# Reading a minibinder's interface with hemerythrin

The starting design is a 75-residue helical minibinder that lays its first two helices against the target, a hemerythrin from Betaproteobacteria.

Target sequence: MPTLTWSSALALSHPQMDATHQEFVDLLTAAENALVASHEAGLAAYEALVVHTIGHFGQEDRWMQATGYAADNCHTGQHQQVLMLMQEVTRLAREENDWGPLERVLPELGKWFEMHAQTMDAMLASHLEQVGYDPDSGFVGHPLNTSQPVSGCGGSGHSCGSEPAGHTAETAAA

Starting binder: PKIKVELLLKLLELQQQLFKALKKNPKNSKEIYEKMFEIEFSLFYKIRNPKDPDEIEKVIRKIFKKFFKFIKKIQ

In silico complex, binder last:
Amino acid sequence: MPTLTWSSALALSHPQMDATHQEFVDLLTAAENALVASHEAGLAAYEALVVHTIGHFGQEDRWMQATGYAADNCHTGQHQQVLMLMQEVTRLAREENDWGPLERVLPELGKWFEMHAQTMDAMLASHLEQVGYDPDSGFVGHPLNTSQPVSGCGGSGHSCGSEPAGHTAETAAA
Amino acid sequence: PKIKVELLLKLLELQQQLFKALKKNPKNSKEIYEKMFEIEFSLFYKIRNPKDPDEIEKVIRKIFKKFFKFIKKIQ
């Protein structure tokens, strides 16, 4: 019945991210179950998922910004794409009494989330570990050289700079 | 002025197909990630009037065309 069930395959060894991701899975299941009972119950549970997701993606976006990701990167872009869809589904159910999109979006979110978490969020978790980011204090133990922003798309693709390592033009700007 | 939700649902399905292609075609992972980025950038970087549903729909249709061309290329 549930599209997505929590398992160790989703764990990223990042306690805050893992806790938030477990909450997402639980809220998605709750919305799927509630929708079977009624449209109204399904929408209420789904809206709780939307509120959670806004905070969830916002936190990851802030972590990316604090630790050297490019401002416009593919990971943040997926967050924007998913939220656009989720908010339009809410509007259609609530304002236009159109429940078909809500019924269709829940399984698709589960499929998307599993793969997104195992790829893009896994890379973010690894990055946060590499730079020694402490989410409670905001401290970055090993800041990156900002001449090569992280792309967020999982590839070690093209670096933004062409300069060799060790030729950073460091400025005192702070 | 409202975006057709069916187009947004199909875009989510497109991203899922790209993730599936990533698992199935590890040798093409760099190109697949770049395609995901191109989809997102087209939606949020290249739209001049985000409240114009006709512009958004045209962008989405162009994305679908690029996706089918890309999949043919990596087969």
């Amino acid at each position: 019945m549930p599209t997505l069930t929590w398992s160790s395959a989703l764990a990223l060894s990042h306690p805050q991210m893992d806790a938030t991701h477990q909450e997402f899975v639980d809220l998605l299941t709750a919305a799927e179950n509630a929708l079977v009972a009624s449209h109204e119950a399904g929408l209420a549970a789904y809206e709780a998922l939307v509120v959670h997701t806004i905070g969830h993606f916002g936190q990851e976006d802030r972590w990316m910004q604090a630790t050297g990701y490019a401002a416009d990167n593919c990971h943040t872009g997926q967050h924007q794409q998913v939220l656009m869809l989720m908010q339009e589904v809410t509007r259609l159910a609530r304002e236009e009494n159109d429940w078909g999109p809500l019924e269709r979006v829940l399984p698709e979110l589960g499929k998307w989330f599993e793969m997104h978490a195992q790829t893009m969020d896994a890379m973010l978790a690894s990055h946060l570990e590499q730079v020694g980011y402490d989410p409670d204090s905001g401290f970055v133990g090993h800041p990156l050289n900002t001449s090569q922003p992280v792309s967020g798309c999982g590839g070690s693709g093209h670096s933004c700079g062409s300069e060799p390592a060790g030729h950073t033009a460091e400025t005192a700007a702070a | 002025p409202k975006i057709k939700v069916e187009l947004l649902l199909k875009l989510l399905e497109l991203q899922q197909q790209l993730f599936k292609a990533l698992k199935k075609n590890p040798k093409n992972s760099k190109e697949i990630y770049e395609k995901m980025f191109e989809i997102e950038f087209s939606l949020f970087y290249k739209i001049r009037n985000p409240k114009d549903p006709d512009e958004i729909e045209k962008v989405i249709r162009k994305i679908f065309k690029k996706f089918f061309k890309f999949i043919k290329k990596i087969q």

On binder helix 1, V5, L8, L9 and L12 cover a largely nonpolar patch around target L85, while F19 lies farther along, near target M115. On helix 2, E40 sits beside target C74, and F44 rests against target Q80, Q81 and M84.

Every structure and binding change here is computed by a model, not measured. All mutations are in the binder, and each step is compared with the working design, the best so far.

## Step 1

Q: What do E6→R and L9→H do to helix 1?

A: Predicted binding is sharply reduced, and the model cannot place the binder reliably. E6 forms a salt bridge with target R104, which arginine would probably repel. Histidine also brings polarity to where L9 meets target L85 and V105. Either could be responsible.

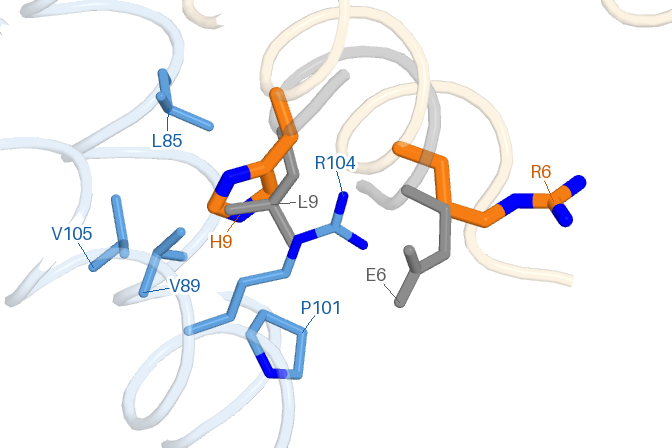
E6→R and L9→H near target L85, R104 and V105, with old side chains gray, new ones orange and target residues blue. Each close-up shows one of several predicted models, with close polar atoms joined by dashes; some don't hold up in repeat predictions, and the text doesn't count them.

## Step 2

Q: How does the binder fare with Q15→R, L22→P and Y33→K?

A: It is predicted to bind worse. R15 keeps a hydrogen bond to target Q81 but loses the one to Q78, and K33 gives up tyrosine's contacts with target C153 and G154. Proline may distort helix 1, which could explain why the binder shifts position.

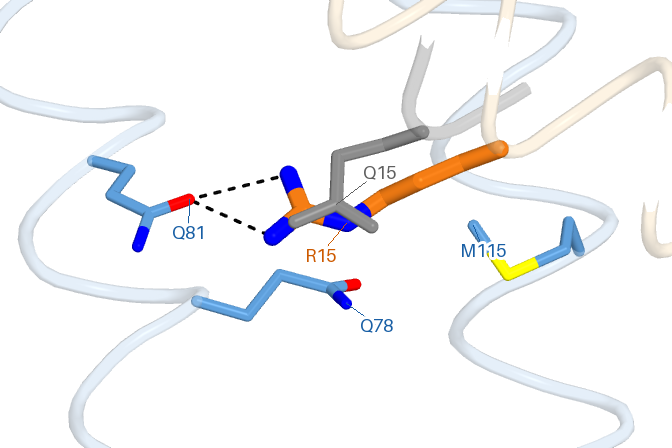
Q15→R with target Q78, Q81 and M115.

## Step 3

Q: What follows from I3→M in a loop and E40→N in helix 2?

A: The variant is less likely to bind, by the model. Position 3 has no lasting target contact either way. The shorter N40 hydrogen-bonds to the backbone of target C74 but no longer lies against G77 and Q78, perhaps covering too little surface.

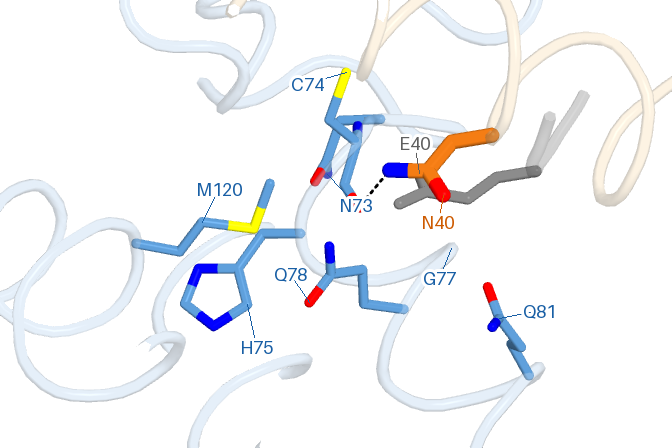
E40→N with target C74, G77 and Q78.

## Step 4

Q: What happens with L9→V, L12→Y and E40→Y?

A: Predicted binding falls steeply, with no trustworthy arrangement to inspect. In the working design, L12 nestles among target L85, E108, L109 and W112. Tyrosine may crowd that site or the one at position 40, while valine shortens the reach of position 9.

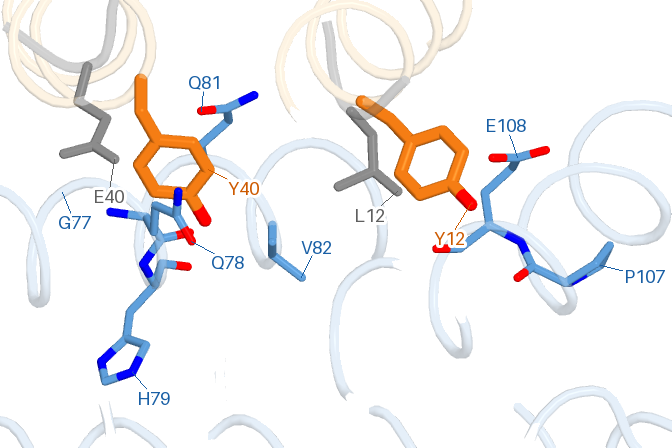
L12→Y and E40→Y overlaid on the earlier pose, near target Q78, Q81 and E108.

## Step 5

Q: How do K2→I, V5→M and L8→F play out?

A: The model finds binding far less likely and settles on no clear placement. K2 has no steady contact to lose, but V5 meets target E88, L92 and P101, and L8 meets target M84, L85 and E88. Larger side chains may not fit there.

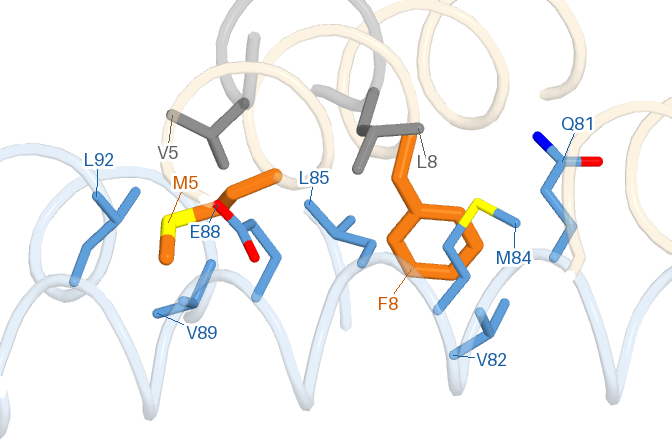
V5→M and L8→F overlaid on the earlier pose, near target M84, L85, E88 and L92.

## Step 6

Q: What comes of introducing two aspartates, F19→D and E34→D?

A: Predicted binding is improved, and both mutations enter the working design. F19 touches target Q78, M115, H116 and T119; D19 keeps M115 and hydrogen-bonds to Q78, which binder Q15 stops doing. This partly polar site may suit a small hydrogen-bond acceptor.

D34, like E34, makes no steady contact. Elsewhere, binder M36 gains target C74 and M120, and binder K23 hydrogen-bonds to target Q118, so the benefit may be spread out.

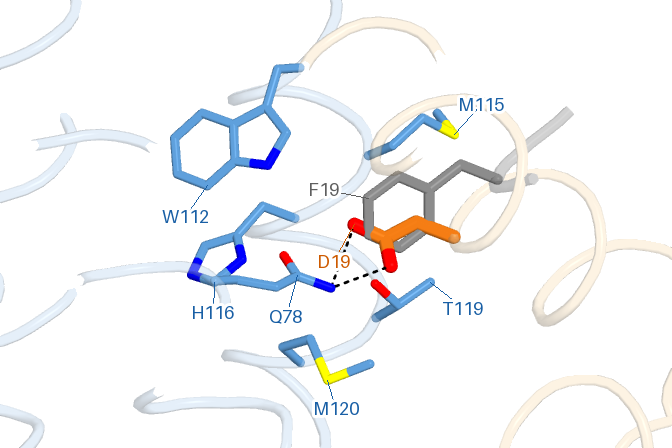
F19→D with target Q78, M115, H116 and T119.

## Step 7

Q: Where do L8→Q, L9→I and K58→R take the design?

A: It is predicted to bind better, and all three carry forward. Q8 trades contact with target E88 for M84 and adds a hydrogen bond to the backbone of L85. I9 stays against target L85 and V105, exchanging R104 for E108, while position 58 remains off the interface. Isoleucine plausibly preserves the nonpolar fit, though no mutation is tested alone.

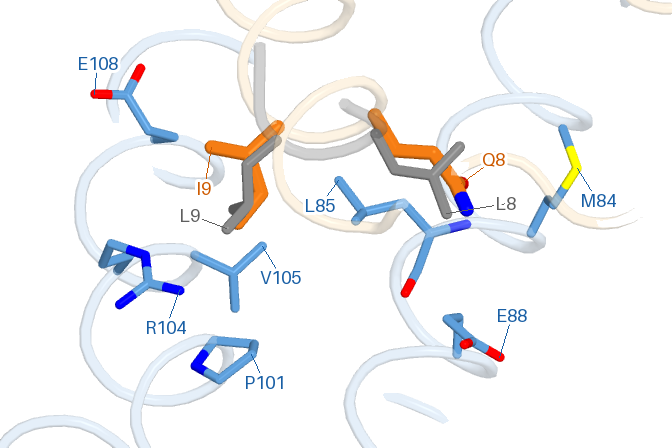
L8→Q and L9→I with target M84, L85, V105 and E108.

## Step 8

Q: What is the effect of K23→L, E40→L and K73→E?

A: The binder is more likely to bind, by the model, and this becomes the working design. E40 has only been grazing the target by this stage, whereas L40 settles against target C74, G77, Q78 and Q81. Leucine may cover this surface well without the cost of burying a charge.

L23 keeps contact with target T119 but loses lysine's hydrogen bond to Q118, and binder E73 has no steady contact. Binder Q8 also loses its new hydrogen bond, so that bond seems dispensable.

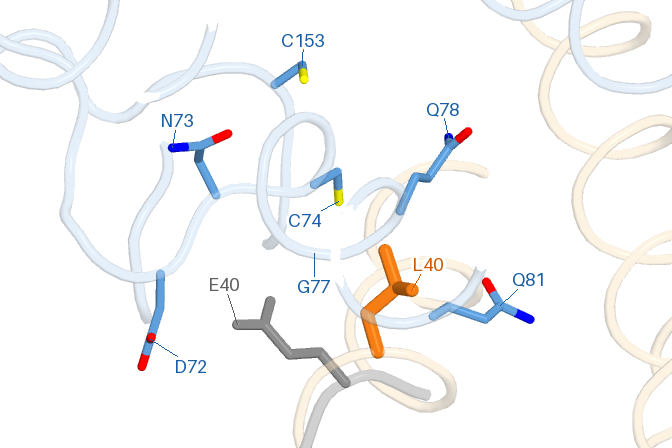
E40→L with target C74, G77, Q78 and Q81.

## Step 9

Q: How does helix 2 respond to Y33→N, F37→Y and F44→I?

A: Predicted binding is greatly reduced. N33 adds a hydrogen bond to the backbone of target C153, Y37 moves from target G155 to N73 and C74, and I44 swaps target Q80 for G77. Binder L40 loses target Q81. Lost aromatic surface may matter, but the contacts give no clear explanation.

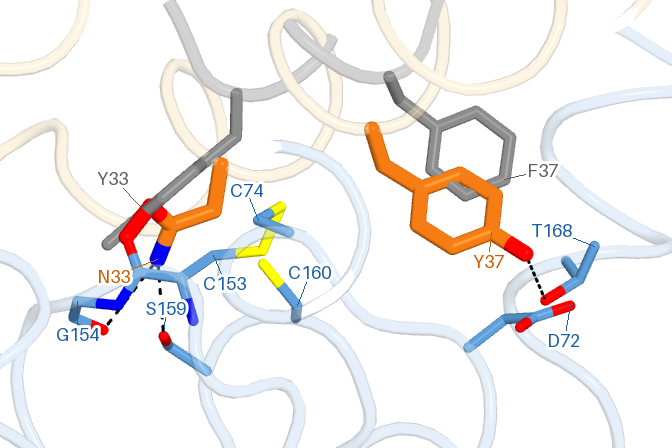
Y33→N and F37→Y near target C74, C153 and G154.

## Step 10

Q: What about I9→V with F41→L?

A: The pair is predicted to bind much worse, and the binder's position becomes uncertain. Both side chains shrink, possibly leaving gaps where I9 meets target L85, P101, V105 and E108, and where F41 meets target D72, N73 and G77.

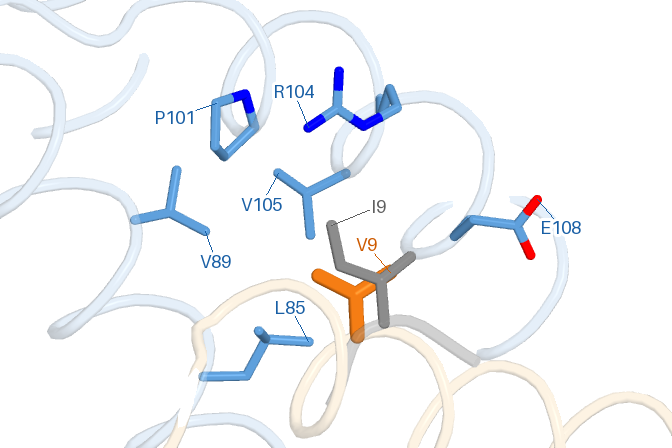
I9→V overlaid on the earlier pose, near target L85, P101, V105 and E108.

## Step 11

Q: What does the model make of L12→W and F37→T?

A: It finds binding much less likely and offers no dependable placement. Tryptophan may overfill the L12 site between target L85 and W112, while threonine removes the ring that touches target G155.

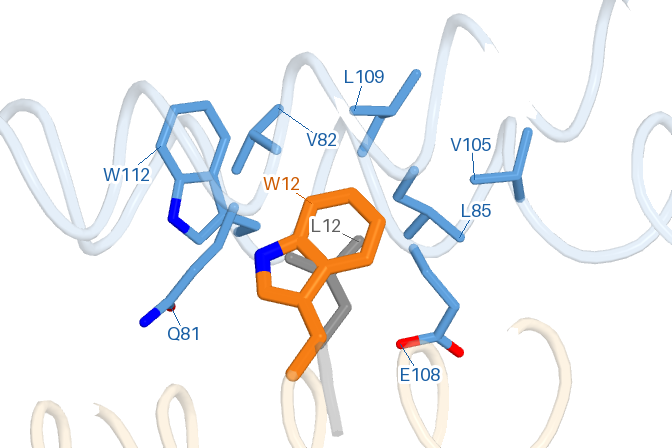
L12→W with target L85, E108, L109 and W112.

## Step 12

Q: How does Y33→M fare alongside F44→I?

A: Predicted binding drops heavily. M33 keeps target C153 and adds C74, M120 and C160, so extra contacts alone do not ensure a gain. I44 keeps target Q80 and picks up G77 but loses Q81 and M84. As in step 9, isoleucine may be a poor substitute for the broad ring, though position 33 changes both times.

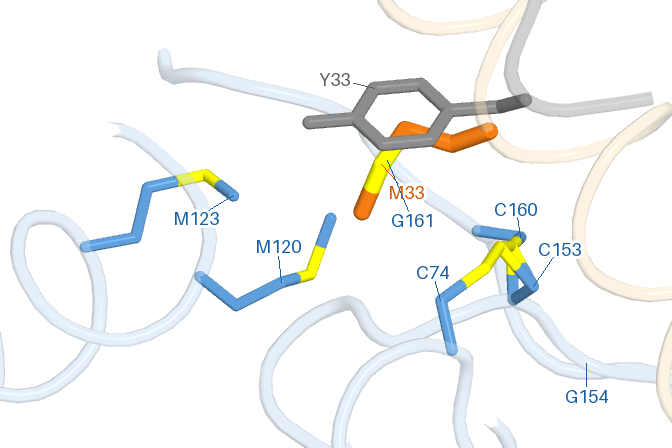
Y33→M with target C74, M120, C153 and C160.

## Step 13

Q: What results from L12→N and F41→E?

A: This variant is predicted to bind far worse, with no reliable docking. Asparagine puts a polar group beside target L85 and L109, and glutamate brings negative charge near target D72. Both larger and more polar replacements for L12 have now fared badly, always alongside other mutations.

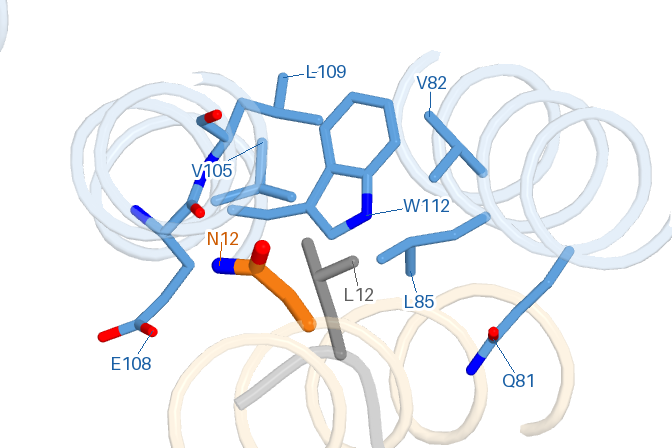
L12→N overlaid on the earlier pose, near target L85, L109 and W112.

## Step 14

Q: How do V5→E, S29→R and F37→N affect the binder?

A: By the model, it is far less likely to bind, and its placement is unresolved. Position 29 has no steady contact beforehand. Likelier causes are a charge where V5 meets nonpolar target L92 and P101, or the loss of F37's ring beside target G155.

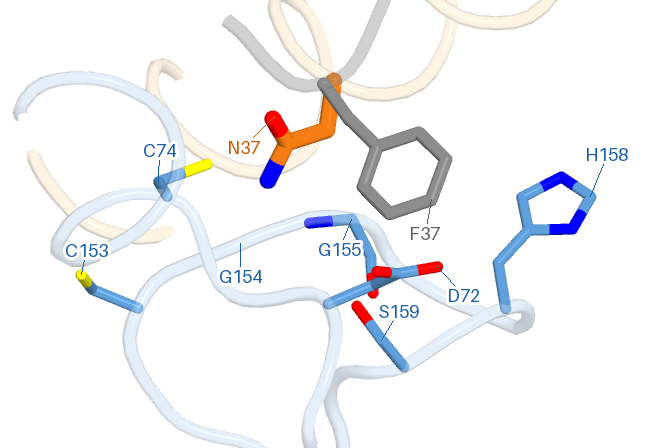
F37→N overlaid on the earlier pose, near target C153, G154 and G155.

## Step 15

Q: What happens with V5→I, Y33→K and F44→L?

A: Predicted binding is greatly reduced, and no convincing complex emerges. Isoleucine adds bulk beside target L92 and P101, while lysine and leucine remove the rings at target C153 and M84 respectively. Their separate effects are unknown.

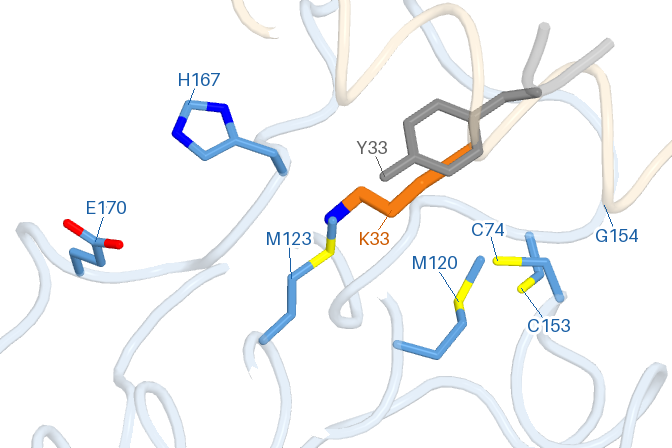
Y33→K near target C74, M120 and C153.

## What the target asks of a binder

The best design is the one from step 8, carrying the mutations of steps 6, 7 and 8. It is predicted to bind far better than the start, and the model is confident in its interface.

Final binder: PKIKVELQIKLLELQQQLDKALLKNPKNSKEIYDKMFEILFSLFYKIRNPKDPDEIERVIRKIFKKFFKFIKEIQ

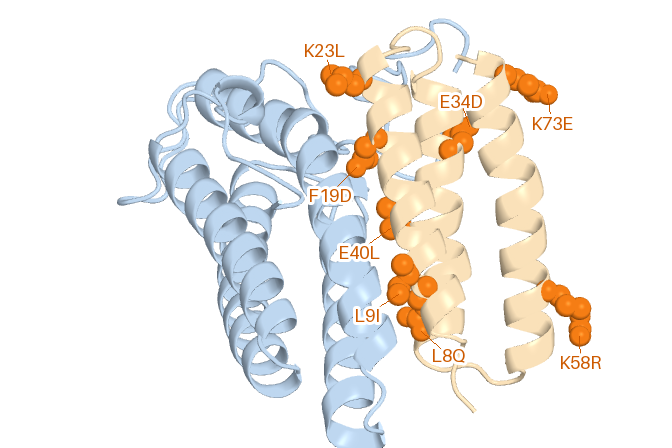
The final complex, with the target pale blue, the binder pale orange and side chains that differ from the start as orange spheres.

On binder helix 1, the predictions favor closely fitted aliphatic side chains: V5 at target L92 and P101, I9 at target L85 and V105, and L12 at target L109 and W112. Farther along, they favor a small polar D19 that hydrogen-bonds to target Q78.

On helix 2, they favor nonpolar M36 and L40 around target C74. They also favor keeping Y33 and F37 against the target's C153–G155 loop, F41 near target D72, and F44 over target Q80, Q81 and M84.

The predictions argue against resizing positions 5 and 12, shortening position 9, making any of these three polar, or replacing those aromatic residues. Because the mutations come in groups, these are patterns across variants, not proven effects of single residues.